The site on this dirigent protein from the grass family (Poaceae) is mostly loop, with a tryptophan contributed by a strand. Nonpolar side chains lie among aspartates and exposed backbone, so a binder has to cover greasy surface without leaving polar groups buried and unpaired.

Target sequence: MAVASEVDDGVGGSAGMESTNTGKKVGALDTMFQVSVTNRCTCTVRTVFLRADGFTSAVAVDPKLFRQAGSAGYLVGDGRRIPSAKSVTFQYAWDHYFKMTPASIQAN

Starting minibinder, 78 residues: QNYSSKEVQAIHRRASKELEKVLKDPEKVKALKEGGVEKGVEAINKQAKEEGEPLSPAEIEILKKRVASFLEILKKQQ

Modelled complex:
Amino acid sequence: MAVASEVDDGVGGSAGMESTNTGKKVGALDTMFQVSVTNRCTCTVRTVFLRADGFTSAVAVDPKLFRQAGSAGYLVGDGRRIPSAKSVTFQYAWDHYFKMTPASIQAN
Amino acid sequence: QNYSSKEVQAIHRRASKELEKVLKDPEKVKALKEGGVEKGVEAINKQAKEEGEPLSPAEIEILKKRVASFLEILKKQQ
């Protein structure tokens, strides 16, 4: 079952987060979820931070894709530029999805 | 405090294993519902200590999150 995340209402209203339950089991309690952070602006964005309160994952997530960056929240794609219509995608494992919302985004 | 992928998996497996033991015992599930997250985790760790393998601080942190998630799921299954 796919679970859509909240659309960003920041700069340009321009990032969408989609969370999808892949159905893949991880141990007895968890499933894999896939998150796609898509730049829906016609501009390039960078330095994307998300809020993901309480985030945890039973499998390690590649820190170049998604990592906690202190009080700024979670850094997406190591801060790199994301061109129009492109995405950063990562997976995590837990017994429920986490709501992720934009904390800040920079437009070029 | 950075953990490798294998360390993360091991911490989570241990926390899941200990919660699963509780879930198989209806009296312990009742106690978990009544006592809440902190008391439930404390009781689980007490049992783990008696068995000779106390939970690490990282495992306790993850177990708290799992118990909280489990109890929240129960509230929604009215």
């Amino acid at each position: 079952m796919a679970v859509a995340s909240e659309v960003d209402d920041g700069v340009g209203g321009s990032a969408g987060m989609e969370s999808t339950n892949t159905g893949k089991k991880v141990g007895a309690l968890d499933t894999m979820f896939q998150v796609s952070v898509t730049n829906r602006c016609t501009c390039t964005v960078r330095t994307v931070f998300l809020r993901a309160d309480g985030f945890t994952s039973a499998v390690a997530v590649d820190p170049k894709l998604f990592r906690q960056a202190g009080s700024a929240g979670y850094l997406v794609g190591d801060g790199r530029r994301i061109p129009s219509a492109k995405s950063v995608t990562f997976q995590y494992a837990w017994d429920h999805y986490f709501k992720m919302t934009p904390a800040s985004i920079q437009a070029n | 405090q950075n953990y490798s992928s294998k360390e993360v998996q091991a911490i989570h497996r241990r926390a899941s294993k200990e919660l699963e033991k509780v879930l198989k015992d209806p009296e312990k599930v009742k106690a978990l519902k009544e006592g809440g997250v902190e008391k439930g985790v404390e009781a689980i760790n007490k049992q783990a200590k008696e068995e000779g393998e106390p939970l690490s601080p990282a495992e306790i942190e993850i177990l708290k999150k799992r118990v909280a998630s489990f109890l929240e799921i129960l509230k929604k299954q009215q």

Every structure and outcome here comes from prediction, and none has been measured. At the start, binder His12 in helix 1 hydrogen bonds to the backbone of target Ser57 and rests against Ser57, Ala58 and Trp94. From helix 4, Lys65 lies against target Thr56 and Trp94, Arg66 meets target Leu29, Asp30 and Trp94, and Ser69 hydrogen bonds to target Asp95 and His96. Each mutant is made from, and compared with, the best design so far, called the parent.

The first mutant changes valine 8 to phenylalanine and arginine 66 to leucine. Val8, in helix 1, grazes the target loop from Ser57 to Ala60, while Arg66 covers target Leu29 and Trp94 and forms a salt bridge with Asp30. The predicted effect is negative, and the parent stays. No reliable pose emerges. Losing the salt bridge is a plausible cause, but the two mutations cannot be separated.

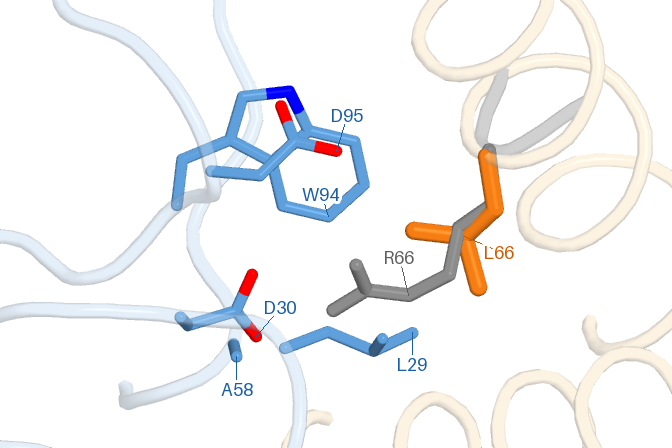
Arginine 66 to leucine, overlaid on the parent's pose near target Leu29, Asp30 and Trp94, with the old side chain gray, the new one orange and target residues blue. Dashes in these pictures mark polar contacts in a single prediction; a bond that most other predictions lack is treated as absent in the text.

Valine 8 to tyrosine alters the same light contact with the target loop. This mutant is superior by the score and becomes the parent. Tyr8 hydrogen bonds to the backbone of target Ser57 and leans on Ser57 and Ala60. Binder Glu20 and Ile73 gain contact with target Ala28 and Asp95, respectively, while His12 stops packing against Ser57. Tyrosine probably spans a gap that valine leaves open, and offers a polar group to the exposed backbone.

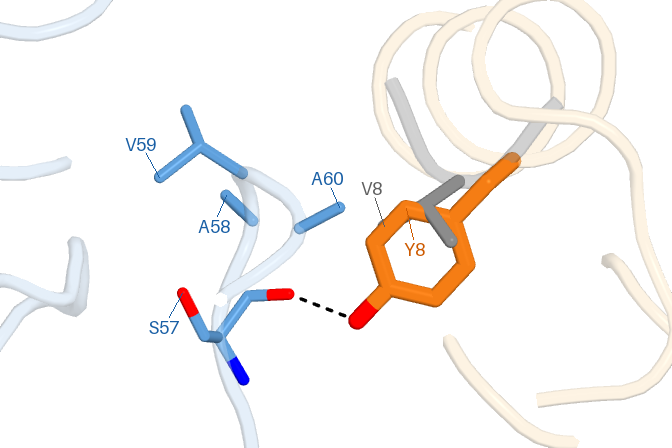
Valine 8 to tyrosine beside target Ser57, Ala58, Val59 and Ala60.

Tyrosine 8 to phenylalanine comes with serine 69 to leucine. Tyr8 hydrogen bonds to the target's Ser57 backbone, and Ser69 to its Asp95 and His96. The pair is predicted to impair binding severely and is dropped. The binder can no longer be placed with confidence. Both mutations remove a hydroxyl, and leucine adds bulk, so lost hydrogen bonds or crowding could be responsible.

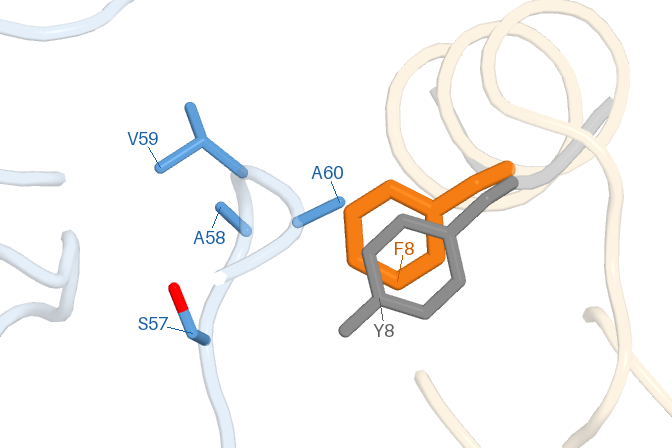
Tyrosine 8 to phenylalanine, overlaid on the parent's pose beside target Ser57 to Ala60.

In helix 4, phenylalanine 70 to arginine replaces a ring that only brushes target Asp95. The mutation is predicted to boost binding and is kept. Arg70 forms a salt bridge with Asp95, which suggests that a positive charge suits this acidic spot better than a nonpolar ring does.

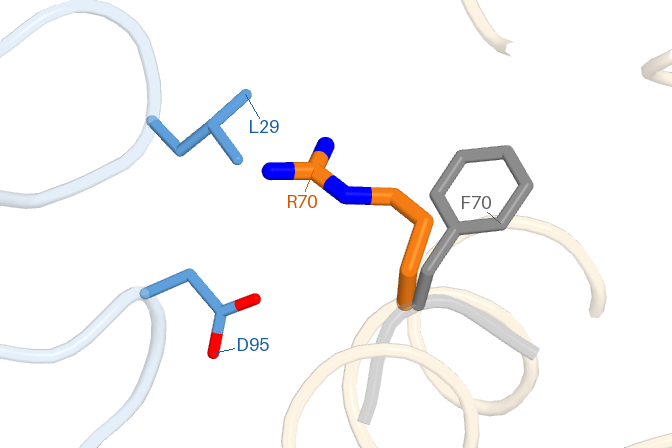
Phenylalanine 70 to arginine near target Leu29 and Asp95.

Serine 4 to alanine affects a binder loop residue with no lasting target contact. The mutant is about level by the score, so the parent stands. Ala4 also stays clear of the target, consistent with the neutral result.

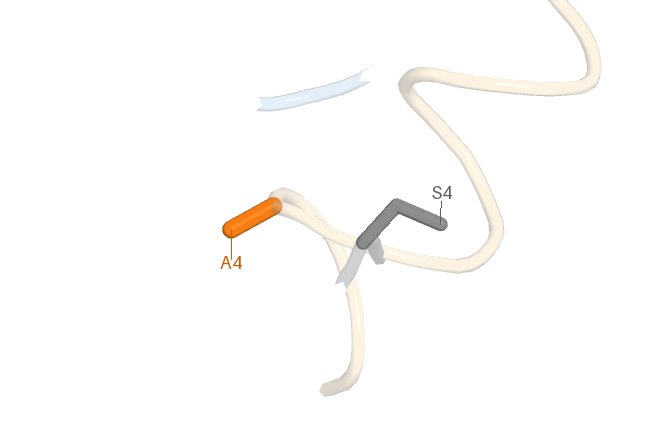
Serine 4 to alanine, with the parent overlaid on the new pose and no target residue near enough to draw.

Tyrosine 8 to glutamine is paired with serine 16 to asparagine, both in helix 1. Tyr8 bonds to the target's Ser57 backbone and rests on its Ala60, while Ser16 skims target Leu29. The mutant is inferior by the score and is set aside. Gln8 keeps the hydrogen bond but loses Ala60, and Asn16 settles against Leu29. The ring's packing may therefore matter beyond the hydrogen bond, although Asn16 could share the blame.

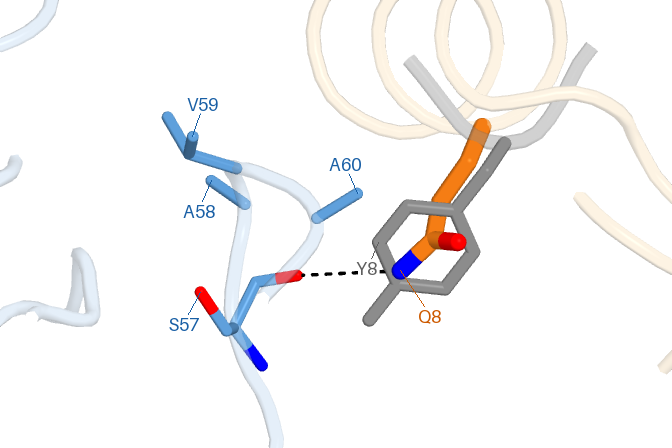
Tyrosine 8 to glutamine alongside target Ser57 to Ala60.

Glutamate 53 to lysine reverses a charge in a binder loop that does not engage the target. Predicted binding is essentially unchanged, and Glu53 stays. Lys53 finds no partner either, though binder Tyr8 regains some packing against target Ser57.

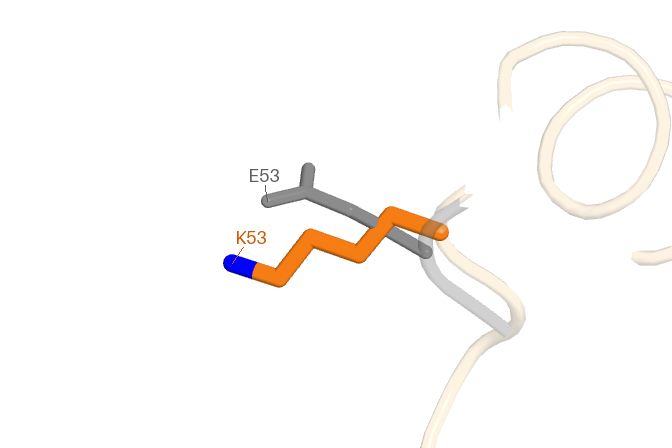
Glutamate 53 to lysine, with no target residue close enough to show.

Serine 16 to isoleucine is combined with arginine 66 to leucine. Ser16 lightly touches target Leu29, while Arg66 lies across target Leu29 and Trp94 and pairs with Asp30. The predicted effect is strongly negative, and neither mutation is kept. There is no dependable pose to inspect. Leu66 has now appeared in two unfavorable mutants, which casts suspicion on the loss of arginine without isolating it.

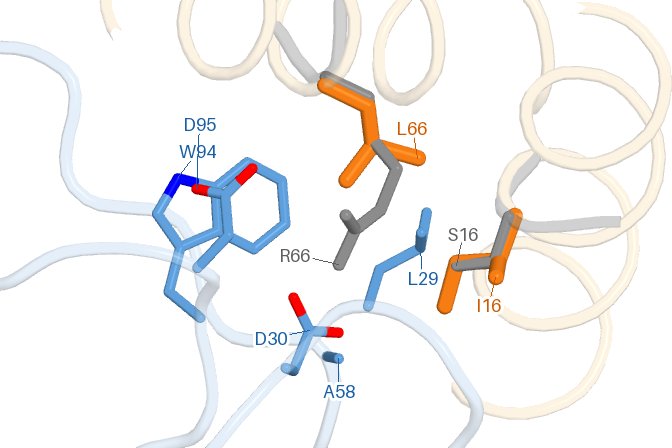
Arginine 66 to leucine and serine 16 to isoleucine, overlaid on the parent's pose near target Leu29, Asp30 and Trp94.

Serine 4 to alanine returns, together with valine 37 to phenylalanine in helix 3. Neither old residue holds a steady contact with the target. The pair is predicted to improve binding and is carried forward. Ala4 now grazes target Ala60, Val61 and Pro63, while Phe37 stays off the interface. Binder Tyr3 settles on target Phe55 and Val61, and Tyr8 trades its Ser57 bond and Ala60 contact for a hydrogen bond to target Thr56. Since Ala4 alone is neutral, Phe37 or the combination probably acts indirectly, but the contacts do not show how.

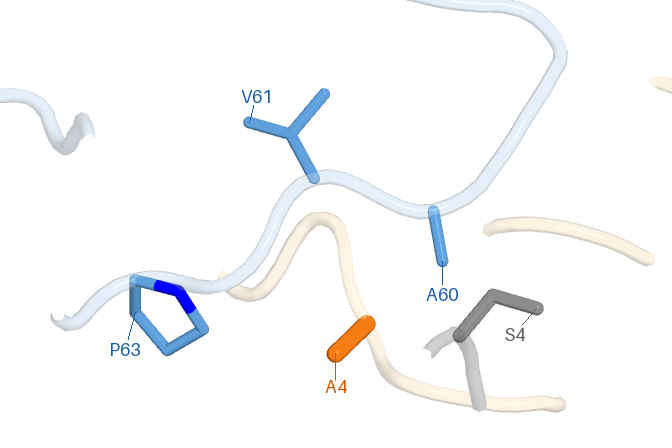
Serine 4 to alanine near target Ala60, Val61 and Pro63.

Glutamate 20 to valine accompanies arginine 70 to histidine. Glu20, in helix 1, rests against target Ala28 and Leu29, and Arg70 pairs with target Asp95. This mutant is far inferior by the score and is discarded. Val20 reaches only Leu29, and His70 scarcely meets Asp95. Binder Tyr3 also leaves target Phe55 and Val61, and Tyr8 switches from Thr56 back to Ser57. Shorter reach and the lost salt bridge may both contribute.

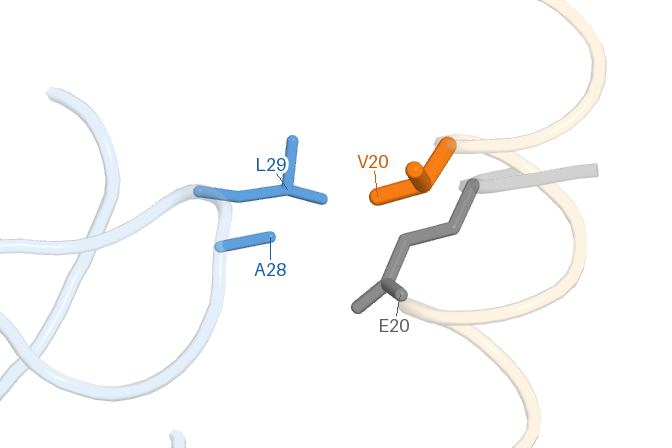
Glutamate 20 to valine beside target Ala28 and Leu29.

Tyrosine 3 to lysine replaces a binder loop residue nestled against target Phe55, Val61 and Tyr74. It is predicted to diminish binding, so Tyr3 remains. Lys3 makes no stable contact. Binder Tyr8 and His12 both let go of target Thr56, with Tyr8 returning to Ser57 and Ala60. A flexible, charged side chain seems a poor substitute for a ring on this largely nonpolar patch.

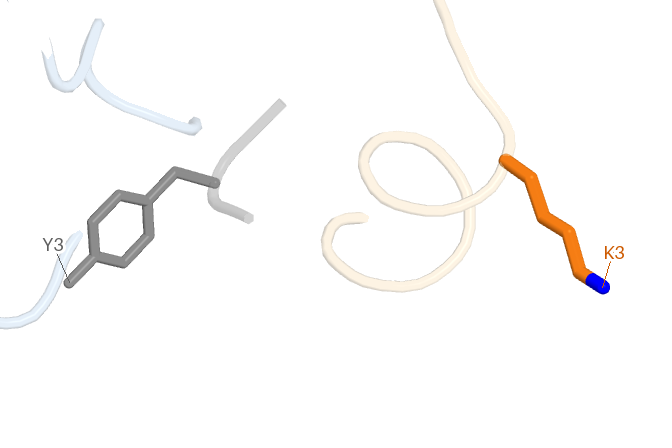
Tyrosine 3 to lysine, with the parent overlaid on the new pose and no target residue within drawing range.

Glutamine 1 to asparagine shortens the binder's first residue, which has a glancing contact with target Gln68. The predicted effect is neutral, and the parent is retained. Asn1 loses that contact, which apparently contributes little.

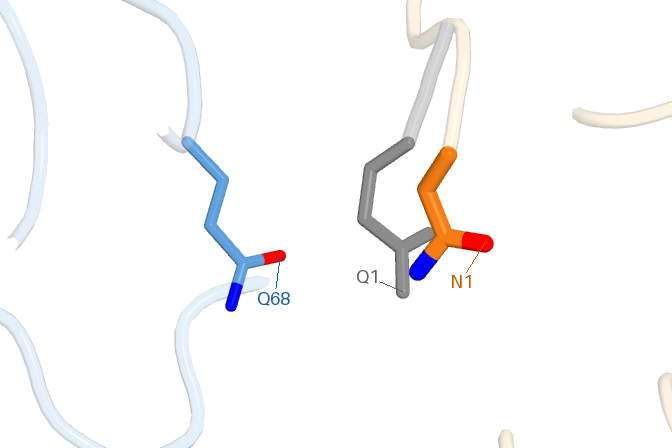
Glutamine 1 to asparagine near target Gln68.

Arginine 66 to tryptophan changes only the residue that spans target Leu29 and Trp94 and pairs with Asp30. It is predicted to diminish binding sharply and is rejected. No trustworthy pose results. Along with the leucine mutants, this suggests that nonpolar bulk cannot replace arginine, whose slender chain packs against the target while its charged tip reaches the aspartate.

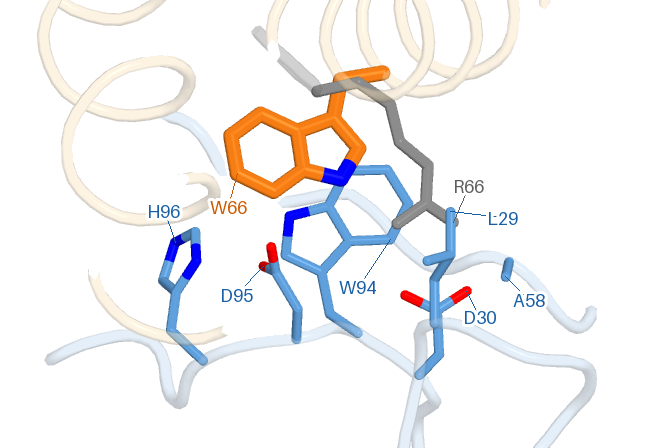
Arginine 66 to tryptophan among target Leu29, Asp30, Trp94 and Asp95.

Arginine 70 to alanine trims the side chain that forms a salt bridge with target Asp95. The mutant is inferior by the score, and Arg70 stays. Ala70 does not reach the target, and packing is also lost between binder Tyr3 and target Val61, and between binder Ser69 and target Trp94. The charge pair is the likely advantage, since phenylalanine, histidine and alanine all lack it here.

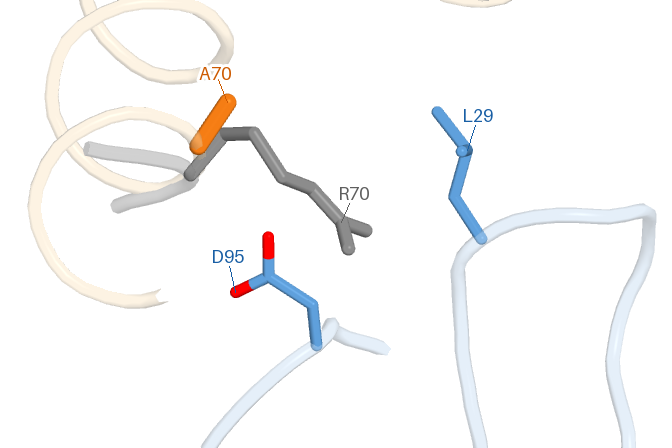
Arginine 70 to alanine near target Leu29 and Asp95.

Glutamine 9 to aspartate in helix 1 comes with isoleucine 62 to alanine in helix 4. Gln9 just reaches target Ala60, and Ile62 brushes target Thr56. The predicted effect is positive, and this mutant becomes the parent. Asp9 sits against target Val59 and hydrogen bonds to the Ala60 backbone, while Ala62 has no steady contact. Binder Tyr8 bonds to the target's Ser57 backbone again and covers Val59 and Ala60. In exchange, Tyr8 and His12 lose their bonds to target Thr56, and Tyr3 leaves target Phe55. A carboxylate is a good partner for a backbone amide, which may explain the gain, though the smaller Ala62 could also help.

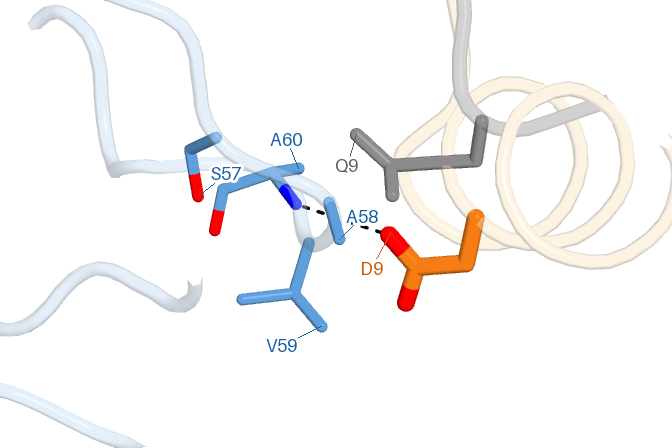
Glutamine 9 to aspartate beside target Ser57, Ala58, Val59 and Ala60.

Tyrosine 8 to leucine and aspartate 9 to tyrosine replace the residues that flank target Val59 and bond to the backbone of Ser57 and Ala60. Together they are predicted to impair binding greatly, and the parent holds. Leu8 still touches Val59 and Ala60, and Tyr9 touches Val59, but their backbone hydrogen bonds are gone. Binder Arg66 loses target Leu29 and a salt bridge to Asp95, and Ser69 no longer packs against target Trp94. Nonpolar contact alone appears insufficient for this loop.

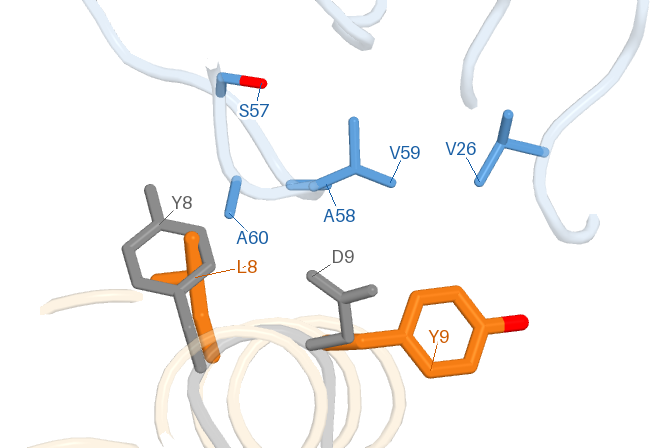
Tyrosine 8 to leucine and aspartate 9 to tyrosine, with target Val26 and Ser57 to Ala60.

Proline 54 to lysine is joined by lysine 65 to arginine. Pro54 lies in a binder loop free of steady target contact, and Lys65 rests on target Thr56 and Trp94. The mutant is comparable by the score and is not adopted. Lys54 remains unengaged, while Arg65 preserves the packing and adds a hydrogen bond to Thr56. Either long, basic side chain seems to serve, with no evident benefit from the added bond.

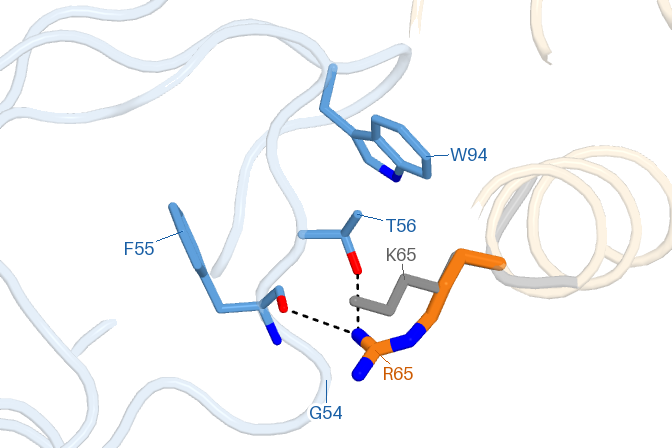
Lysine 65 to arginine near target Gly54, Phe55, Thr56 and Trp94.

Lysine 65 to glutamine is paired with serine 69 to leucine. Lys65 lies along target Thr56 and Trp94, while Ser69 touches target Trp94 and hydrogen bonds to it, Asp95 and His96. The predicted effect is large and negative, so the parent stays. The complex has no confident arrangement. Both mutants containing Leu69 fare very poorly, which suggests a need for a small polar residue there, although neither tests it alone.

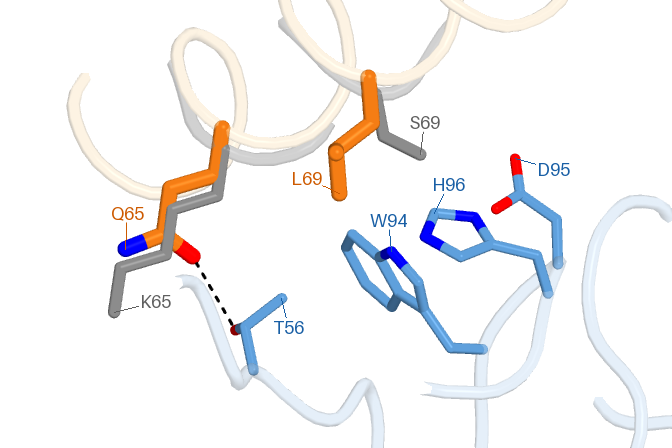
Serine 69 to leucine and lysine 65 to glutamine, with target Thr56, Trp94, Asp95 and His96.

The best design overall carries serine 4 to alanine, valine 8 to tyrosine, glutamine 9 to aspartate, valine 37 to phenylalanine, isoleucine 62 to alanine and phenylalanine 70 to arginine. It is far superior to the start by the score, and its interface is predicted with confidence.

Final sequence: QNYASKEYDAIHRRASKELEKVLKDPEKVKALKEGGFEKGVEAINKQAKEEGEPLSPAEIEALKKRVASRLEILKKQQ

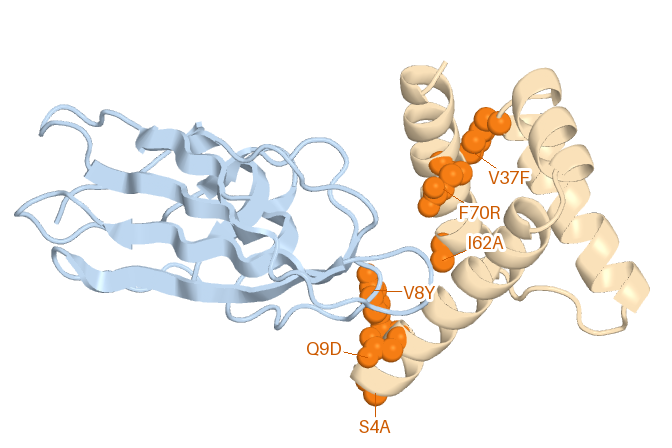
The whole final complex, with the target pale blue, the binder pale orange and side chains that differ from the start as orange spheres.

The predictions favor a binder whose side chains combine packing with polar pairing. On helix 4, that means arginine at 66 to cover target Leu29 and Trp94 and pair with Asp30 and Asp95, and another arginine at 70 for Asp95. A small hydrogen bonding serine at 69 suits the target stretch from Trp94 to His96. Lysine or arginine at 65 lies against target Thr56 and Trp94, and binder Ile73 rests against Asp95.

On helix 1, they favor tyrosine at 8 and, with less certain credit, aspartate at 9, which cover target Val59 while bonding to the backbone of Ser57 and Ala60. Binder His12 meets target Ala58, Leu19 meets target Leu29, and Glu20 spans target Ala28 and Leu29. Tyrosine is preferred to lysine at binder position 3, though it is not among the final design's main contacts.

The changes to avoid are nonpolar replacements at 66, loss of the positive charge at 70 and, on the evidence of paired mutations, leucine at 69 or loss of the hydrogen bonds at 8 and 9. Mutations away from the interface mostly leave predicted binding unchanged, but the pairing of Ala4 with Phe37 suggests that they can sometimes shift how the binder sits.